The surface this antibody covered was a largely helical face of a DUF86 domain-containing protein from Coriobacteriia. It mixed exposed hydrophobic side chains with arginines and glutamates, and included a short loop between helices.

Target sequence: MKTDIYRLERVSAIGHQLLSVVAQEGINQEAIMEDFKLQWMVATPLFDIGEQVNCLSDELIASYADQPWSSIAGLRHRLVHNYEGTNWRMIGAVIEQELPLFIARVDEILQELRSA

Starting Fv: VH: QVQLQQSGAELMKPGASVKISCKATGYDFESDFMEWVKQRPGHGLEWIGEIYVLFGTTNYNEKFKGKATFTADTSSNTAYMQLSSLTSEDSAVYYCARESQTKTGSGIYWGQGTSVTVSS VL: DIKMTQSPSSMYASLGERVTITCKASQDISNYLSWFQQKPGKSPKTLIYRASNLLDGVPSRFSGSGSGQDYSLTISSLEYEDMGIYYCLQTRRSPETFGSGTKLEIK

Predicted complex (target, then binder):
């Protein structure tokens, strides 16, 4: 659980930084689909989030089974070693629709774990 | 090779619901969108919507909100579309289609279609 | 919604003729356009993606061109197997929208 808290804190920090940049720069799904520099910029933080989530304990995952942990961890496979094969329309949709909800829930989970 | 195998033809009564399956093979089911398309005899094609299979997130054409519901089962690599409250206007051939921009699966690949007939 | 205006709605052509079918979008779709063929009683078959890229296994007599709002599908030398209905599809913006189709018949 101590290691889980550290990993979730990293997920929250990376996620908020990415979402802040996306909001400040007006980056949308269409921009990500058309600009390889934006693709590079979003790929690393999403991969890092996926790596942290992949390393969470089974106990944490079971305690908060309502969250799309396997889907988030699965981003690693859709980003690494094959940028030409990455579906950037999907990645844009994840950033716009899934990531904000997930990060908000991670913040709630962190608050619960720190209070225990 | 990409293959999308849809469930068989359905004969339905008005007011019923139907669930069409689309089993995917030959690509990473979770990497791409699954699209759903309606074709009525003598009419063109209508995009119903899509599902982001990795997350199960859906995006519906406004015209079909409340009519169609998409799901996906990653354990069986199968996408589903449920149509509710069937009327004669729902009689059509329905396609699933995989949209991808990957090197090995670029473009749009179509299922064989599922005929739904709603009889009065 | 982006409107796709496809022309002609139907046409007759002879074997070996060069055939051109057009789609005009109501706004810029930045080459997010696909062409597909549908034969009677069959599912659609994609020919072209991203305006000009030929899908693997599609005969080289098919080609796509255009940009912005104006796109074309060309069959360089018509063959009997090319008979069917041709559609364009824009995937730039939701809802994705189809052209109304072009019925190609052999005279």
């Amino acid at each position: 659980m101590k290691t889980d808290i550290y990993r979730l804190e990293r997920v929250s920090a990376i996620g908020h930084q990415l979402l802040s940049v996306v909001a400040q720069e007006g980056i949308n799904q269409e921009a990500i689909m058309e600009d390889f520099k934006l693709q590079w910029m979003v790929a690393t933080p999403l991969f890092d989030i996926g790596e942290q989530v992949n390393c969470l304990s089974d106990e944490l995952i079971a305690s908060y089974a309502d969250q799309p942990w396997s889907s988030i961890a699965g981003l690693r496979h859709r980003l690494v070693h094959n940028y030409e094969g990455t579906n950037w329309r999907m990645i844009g949709a994840v950033i716009e629709q899934e990531l904000p909800l997930f990060i908000a829930r991670v913040d709630e989970i962190l608050q619960e774990l720190r209070s225990a | 090779q990409v293959q999308l195998q849809q469930s068989g033809a359905e004969l339905m009564k008005p007011g019923a619901s139907v669930k069409i399956s689309c089993k995917a093979t030959g690509y990473d089911f979770e990497s791409d969108f699954m699209e759903w398309v309606k074709q009525r005899p003598g009419h063109g094609l209508e995009w119903i919507g899509e599902i982001y299979v990795l997350f199960g997130t859906t995006n519906y054409n406004e015209k079909f909100k409340g009519k169609a519901t998409f799901t996906a089962d990653t354990s069986s690599n199968t996408a589903y579309m449920q149509l509710s409250s069937l009327t004669s206007e729902d009689s059509a051939v329905y396609y699933c289609a995989r949209e991808s921009q990957t090197k090995t699966g670029s473009g749009i690949y179509w299922g064989q279609g599922t005929s739904v007939t709603v009889s009065s | 919604d982006i409107k796709m205006t496809q022309s002609p709605s139907s046409m007759y052509a002879s074997l070996g003729e060069r055939v051109t079918i057009t789609c005009k979008a109501s706004q810029d779709i930045s080459n997010y356009l696909s062409w597909f063929q549908q034969k009677p009683g069959k599912s659609p078959k994609t020919l072209i993606y991203r305006a000009s890229n030929l899908l693997d296994g599609v005969p080289s007599r098919f080609s796509g061109s255009g940009s912005g709002q104006d796109y074309s599908l060309t069959i360089s030398s018509l063959e009997y197997e090319d008979m069917g209905i041709y559609y364009c599809l824009q995937t730039r913006r939701s809802p994705e929208t189809f052209g109304s189709g072009t019925k190609l018949e052999i005279k």

All structures and effects here were computed from predicted interfaces, and none was measured. Numbering runs sequentially along each chain. Binder residues are labelled heavy or light, and unlabelled ones belong to the target.

In the starting model, heavy Asp28 and heavy Glu30 paired with Arg78, while heavy Glu35, heavy Glu50 and heavy Glu99 gathered around Arg89. Heavy Phe55 lay on a mostly hydrophobic patch, and the light chain reached Glu30, Met33 and Glu34. This design was the first reference, the best so far on which each step was built and against which it was judged.

Step 1 combined heavy D28E, L54Q and F55Y with light Y32N, yielding a binder predicted to grip far less firmly. It could not be placed reliably, so its contacts are unknown. In the reference, heavy Asp28 had paired with Arg78, heavy Leu54 had leaned on Ser71 and Arg78, heavy Phe55 had covered Pro68, Ile72, Leu75 and Val94, and light Tyr32 had met Met33. Adding polarity against greasy surfaces may have been costly, but no single mutation could be blamed.

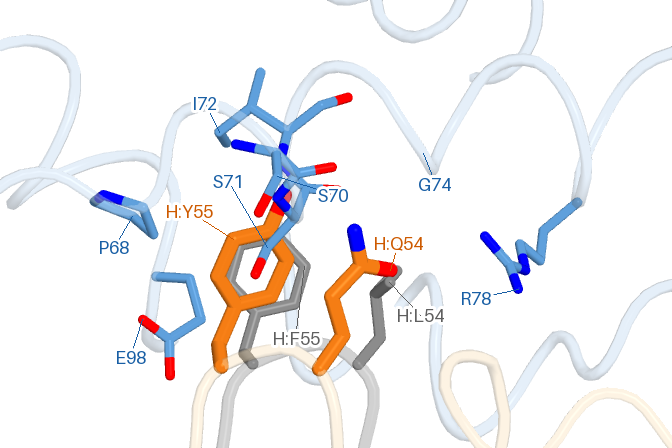
Heavy F55Y and L54Q laid onto the earlier pose near target Pro68, Ser71, Ile72 and Arg78, with old side chains gray, new ones orange and the target blue. In every panel, a dashed line is a polar contact in that particular model; the text goes by what most predictions agree on, which may be fewer bonds.

Under heavy E30L and F33Y in step 2, the modelled interface became stronger. Heavy Leu30 traded a salt bridge for packing against Arg78, and heavy Tyr33 kept the old ring's contacts with Arg89 and Met90. Heavy Thr102 also gained Thr86 and Asn87, and heavy Lys103 made a backbone hydrogen bond with Glu84. Arginine has a hydrocarbon stem that can suit leucine, and heavy Asp28 still supplied a countercharge, which may explain why the lost bridge was affordable. Both mutations entered the reference.

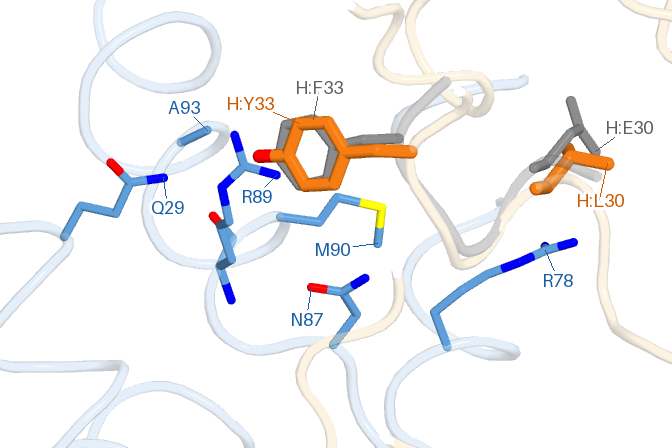
Heavy F33Y and E30L with target Arg78, Arg89 and Met90.

Where heavy L30Y, L54F and F55L and light Y32L were made in step 3, predicted affinity fell steeply. No dependable pose emerged. The replaced residues had touched Arg78, Ser71, the patch around Ile72, and Met33 and Glu34, respectively. Exchanging the neighboring leucine and phenylalanine kept that loop hydrophobic, so shape may matter there, although the other mutations could equally have been responsible.

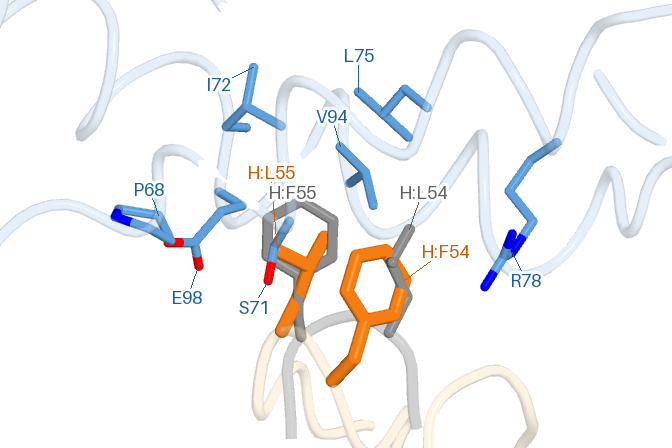
Heavy F55L and L54F near target Pro68, Ser71, Ile72 and Val94.

Step 4, heavy L30I, F55A, E99T and S100Y, gave a much looser predicted grip. The binder shifted, leaving heavy Ile30 on Ser71 instead of Arg78 and heavy Ala55 on Gln97, away from the hydrophobic patch. Heavy Thr99 touched Asn87 in place of the bridge to Arg89, and heavy Tyr100 found no lasting partner where serine had grazed Asn87. Losing a large ring and a charge pair together probably removed much of what held the pose.

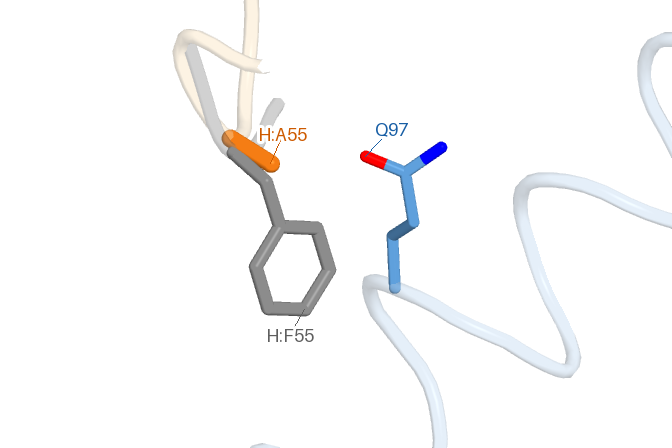
Heavy F55A beside target Gln97, with the old binder laid onto the new pose.

With heavy S31F, T57V and E99W and light Y32S in step 5, the computed interface became far weaker. The model could not settle on a placement. Valine could not repeat the hydrogen bond from heavy Thr57 to Glu98, nor tryptophan the bridge from heavy Glu99 to Arg89. Bulk also arrived where the heavy Ser31 backbone had bonded to Asn87, and the light-chain ring against Met33 and Glu34 was gone. Any of these could have contributed.

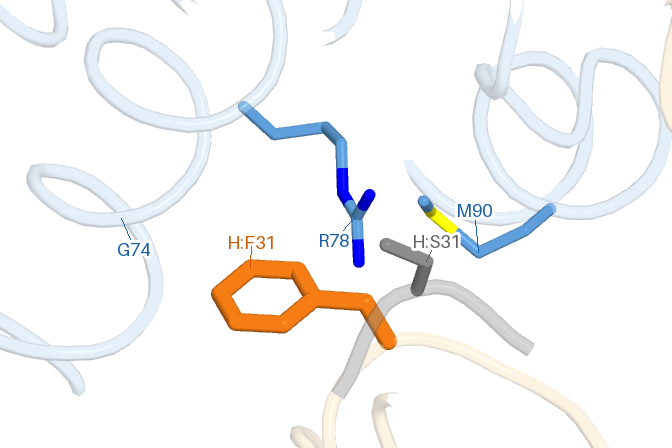
Heavy S31F near target Gly74, Arg78 and Met90.

Step 6 brought heavy Y52T and F55Y, and expected affinity slipped. Heavy Thr52 bonded to Glu98, whereas the tyrosine had rested on Ala93. Heavy Tyr55 bonded to Gln67 and touched Phe102, keeping Pro68 and Glu98 but leaving Ser71, Ile72 and Val94. The pose moved, breaking the heavy Asp28 bridge to Arg78 and hydrogen bonds to Asn87. The new polar contacts apparently did not repay the lost fit.

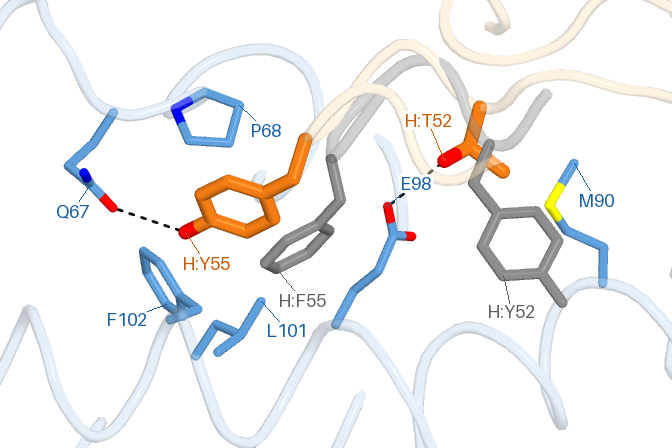
Heavy F55Y and Y52T with target Gln67, Pro68, Glu98 and Phe102, the old binder laid onto the new pose.

Heavy T57R, alone in step 7, yielded a binder predicted to hold more firmly. Threonine had hydrogen-bonded to Glu98, while arginine formed a salt bridge with it and also lay against and bonded to Gln97. A long, flexible hydrogen-bond donor seemed to suit this polar spot, though the gain could not be assigned to charge alone. The mutation joined the reference.

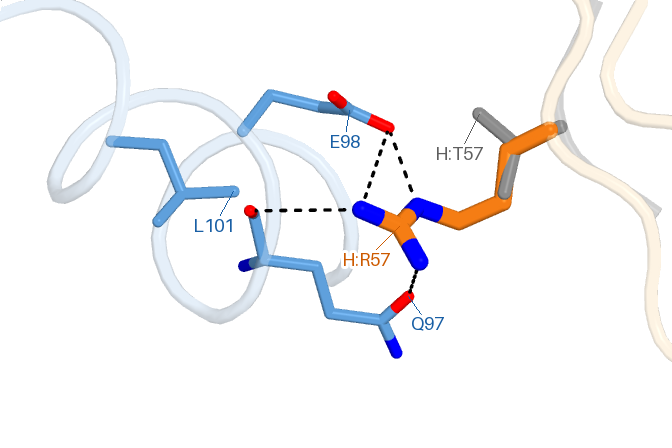
Heavy T57R with target Gln97, Glu98 and Leu101.

Under heavy Y52N in step 8, the modelled interface was neither stronger nor weaker. The tyrosine had by then settled against Met90 and Val94, which asparagine only brushed. The ring evidently contributed little on balance, and the reference stayed unchanged.

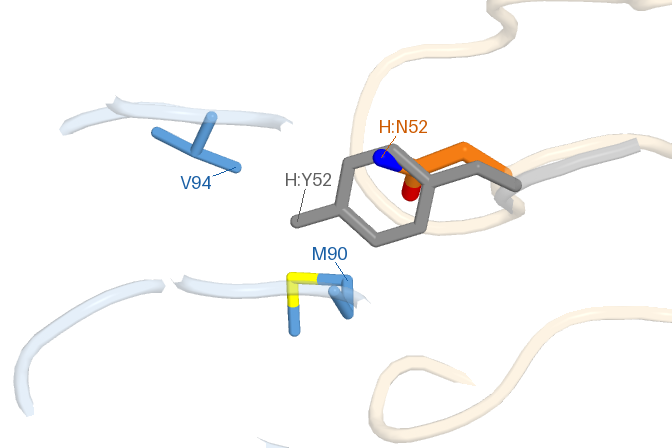
Heavy Y52N beside target Met90 and Val94.

In step 9, heavy S31T and D32E lowered predicted affinity. Heavy Thr31 touched Arg78 and Met90 in place of the backbone bond to Asn87, while heavy Glu32 still bonded to Asn87. Farther off, heavy Thr104 lost its hydrogen bonds to the Glu84 backbone. Slightly larger side chains may have disturbed how the neighboring CDR-H3 loop sat.

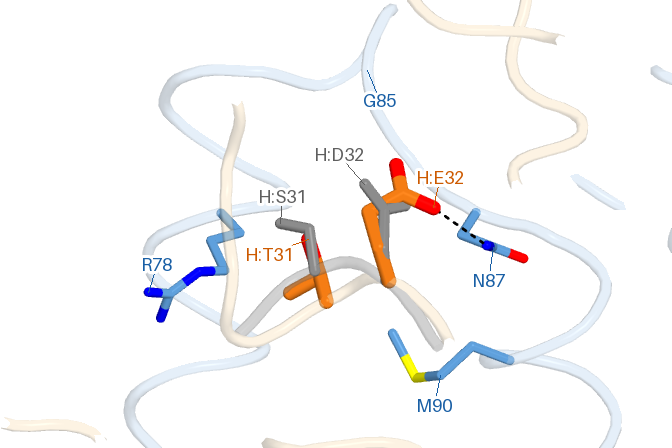
Heavy S31T and D32E with target Arg78, Asn87 and Met90.

Step 10 combined heavy Y52N, K103P and G105I with light E96F, for a firmer predicted grip. Heavy Pro103 rested against Glu84 and Trp88, whereas lysine had touched Tyr83. Light Phe96 lay against Arg89, which the glutamate had hardly reached. Heavy Asn52 again only skimmed Met90 and Val94, and heavy Ile105, like the glycine, had no stable contact. Proline can stiffen a loop and aromatic rings sit well against arginine, so those two are plausible contributors, but neither was isolated. All four were carried forward.

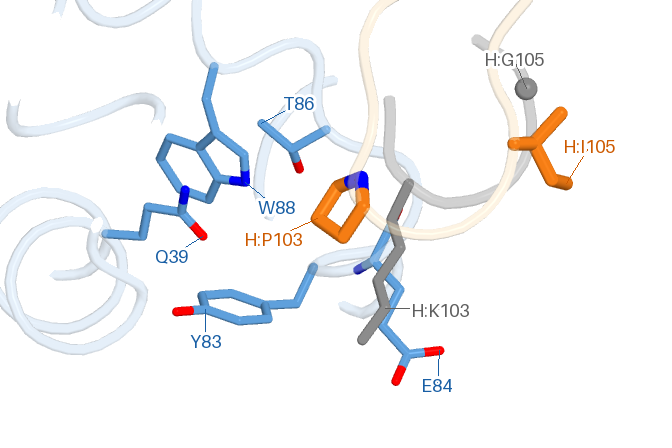
Heavy K103P and G105I near target Tyr83, Glu84 and Trp88.

With heavy D32Y and light Y32F, R93A and F96I in step 11, the computed interface weakened. Heavy Tyr32 touched Asn87 without the aspartate's hydrogen bond, light Ala93 gave up a salt bridge to Glu30, and light Ile96 no longer held Arg89. Light Phe32 kept Met33 and added Glu34, so the other mutations looked the likelier causes.

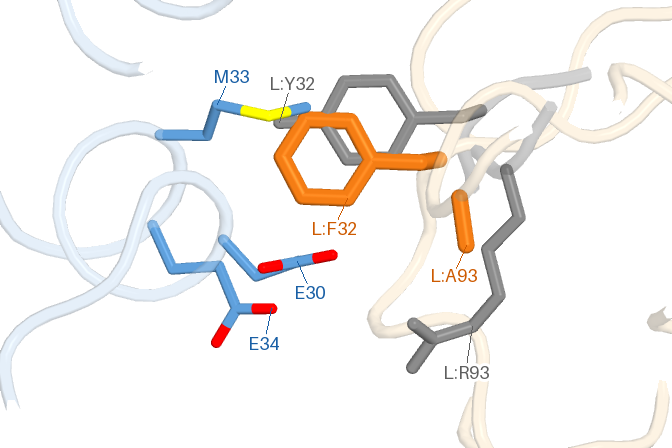
Light Y32F and R93A with target Glu30, Met33 and Glu34.

Where heavy Q101E was made in step 12, predicted affinity was preserved. Glutamine had hovered near Met33 and the stretch from Thr86 to Arg89, while glutamate lay against Arg89 without forming a salt bridge. That arginine already had acidic partners, perhaps leaving little to gain, and the mutation was not kept.

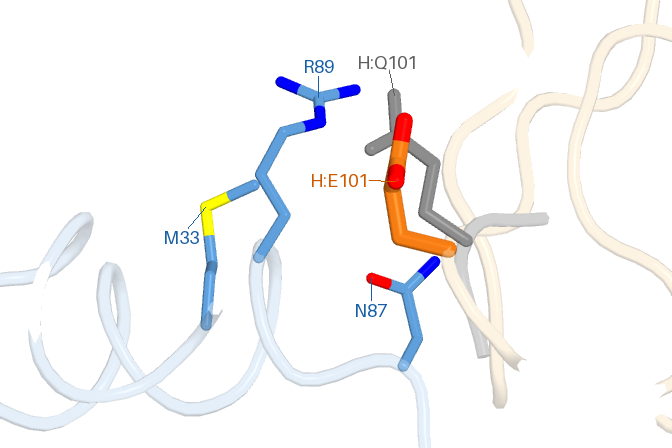
Heavy Q101E with target Met33, Asn87 and Arg89.

Step 13 paired heavy Q101E with heavy T104K, and the predicted grip was about as firm as the reference's. The glutamate touched Met33 and Arg89. Lysine only grazed Glu84, losing threonine's packing and its hydrogen bond to that backbone. An opposite charge nearby thus produced no salt bridge, and neither mutation was retained.

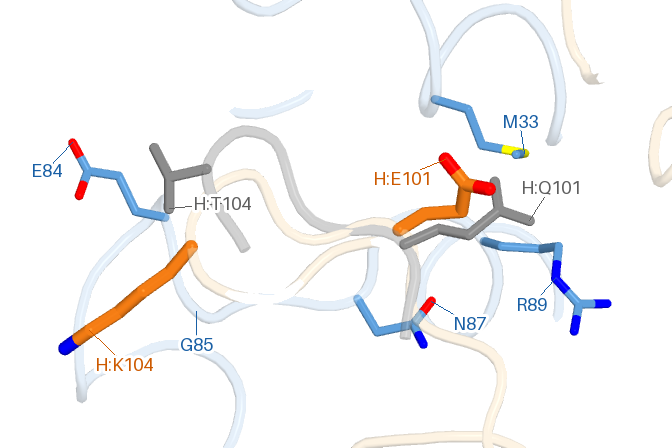
Heavy Q101E and T104K with target Met33, Glu84 and Arg89.

Under heavy R57Y in step 14, the modelled interface became far weaker. Tyrosine lay against Gln97 and Glu98 and hydrogen-bonded to the latter, replacing the salt bridge. These contacts alone did not explain so large a drop, though a rigid ring may have been awkward to accommodate.

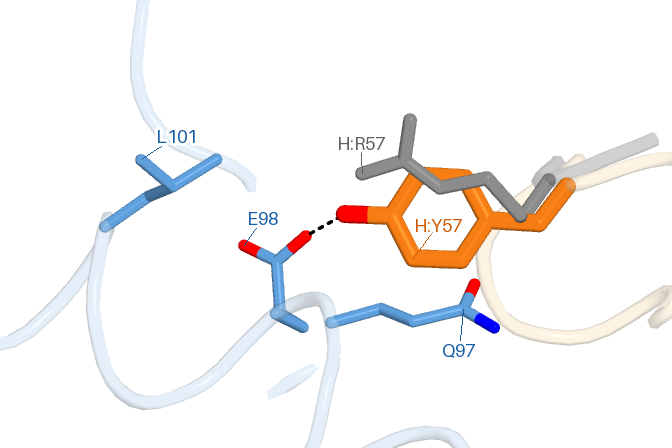
Heavy R57Y with target Gln97, Glu98 and Leu101.

With heavy R57S in step 15, expected affinity held about level. Serine hydrogen-bonded to Glu98 in place of the bridge, and heavy Leu54 lost touch with Met90. Positive charge therefore seemed dispensable in this background, which points toward bulk or shape as tyrosine's problem. The contacts did not show why serine matched arginine when threonine had trailed it earlier. Arginine stayed.

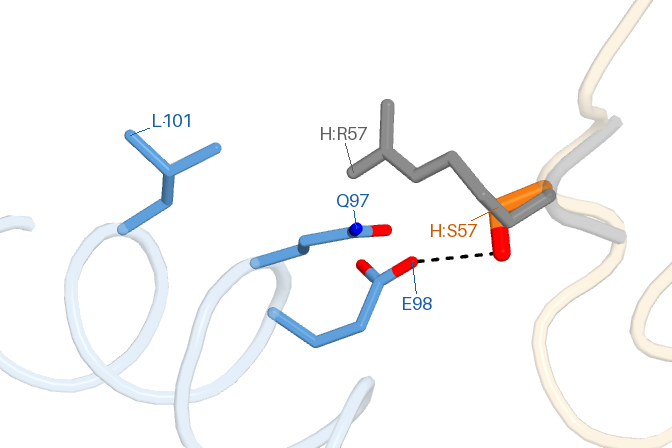
Heavy R57S with target Gln97, Glu98 and Leu101.

Step 16, heavy Q101E with light S94T, yielded a binder predicted to grip about as firmly as the reference. The glutamate only skirted Thr86 and Asn87 this time, and light Thr94 brushed Arg89 where serine had made no lasting contact. Heavy Thr104 lost its bond to the Glu84 backbone. Both mutated positions seemed peripheral, and the reference stood.

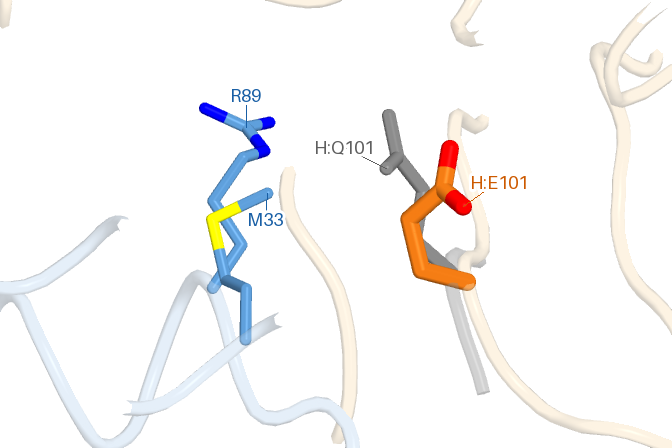
Heavy Q101E near target Met33 and Arg89.

The best design overall came from step 10 and carried heavy E30L, F33Y, Y52N, T57R, K103P and G105I with light E96F. It was confidently placed and predicted to bind far better than the start.

Final Fv: VH: QVQLQQSGAELMKPGASVKISCKATGYDFLSDYMEWVKQRPGHGLEWIGEINVLFGRTNYNEKFKGKATFTADTSSNTAYMQLSSLTSEDSAVYYCARESQTPTISGIYWGQGTSVTVSS VL: DIKMTQSPSSMYASLGERVTITCKASQDISNYLSWFQQKPGKSPKTLIYRASNLLDGVPSRFSGSGSGQDYSLTISSLEYEDMGIYYCLQTRRSPFTFGSGTKLEIK

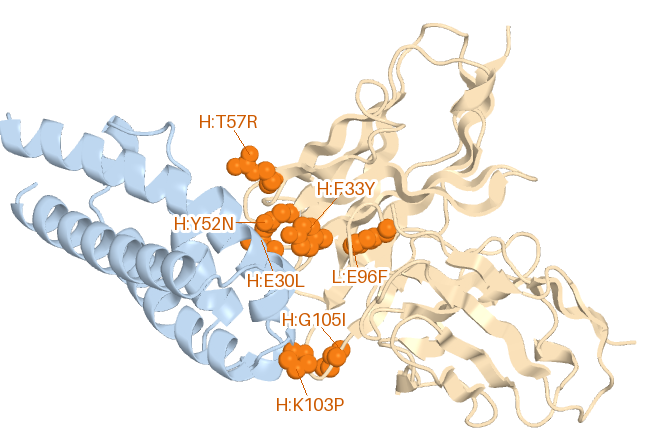
The whole final complex, with the target pale blue, the binder pale orange and side chains that differ from the start as orange spheres.

The predictions favored surrounding Arg89 with acids at heavy 35, 50 and 99 and aromatic rings at heavy 33 and light 96. They favored heavy Leu54 against Ser71 and Met90, and heavy Phe55 on Pro68, Ile72 and Val94. Every variant that replaced that phenylalanine fared worse, though always alongside other mutations. Arg78 was served by heavy Asp28 plus heavy Leu30, Asn87 by the short heavy Asp32, and the stretch from Glu84 to Trp88 by threonine and proline at heavy 102 to 104. Arginines at light 92 and 93 matched the acidic patch of Glu30 and Glu34, with a ring at light 32 covering Met33. For Glu98, the models preferred arginine or serine at heavy 57.

The clearest thing to avoid was tyrosine at heavy 57. Combinations that removed heavy Glu99 or enlarged heavy 31 or 32 were also disfavored, while trimming heavy 52 to asparagine or adding an acid at heavy 101 made little predicted difference.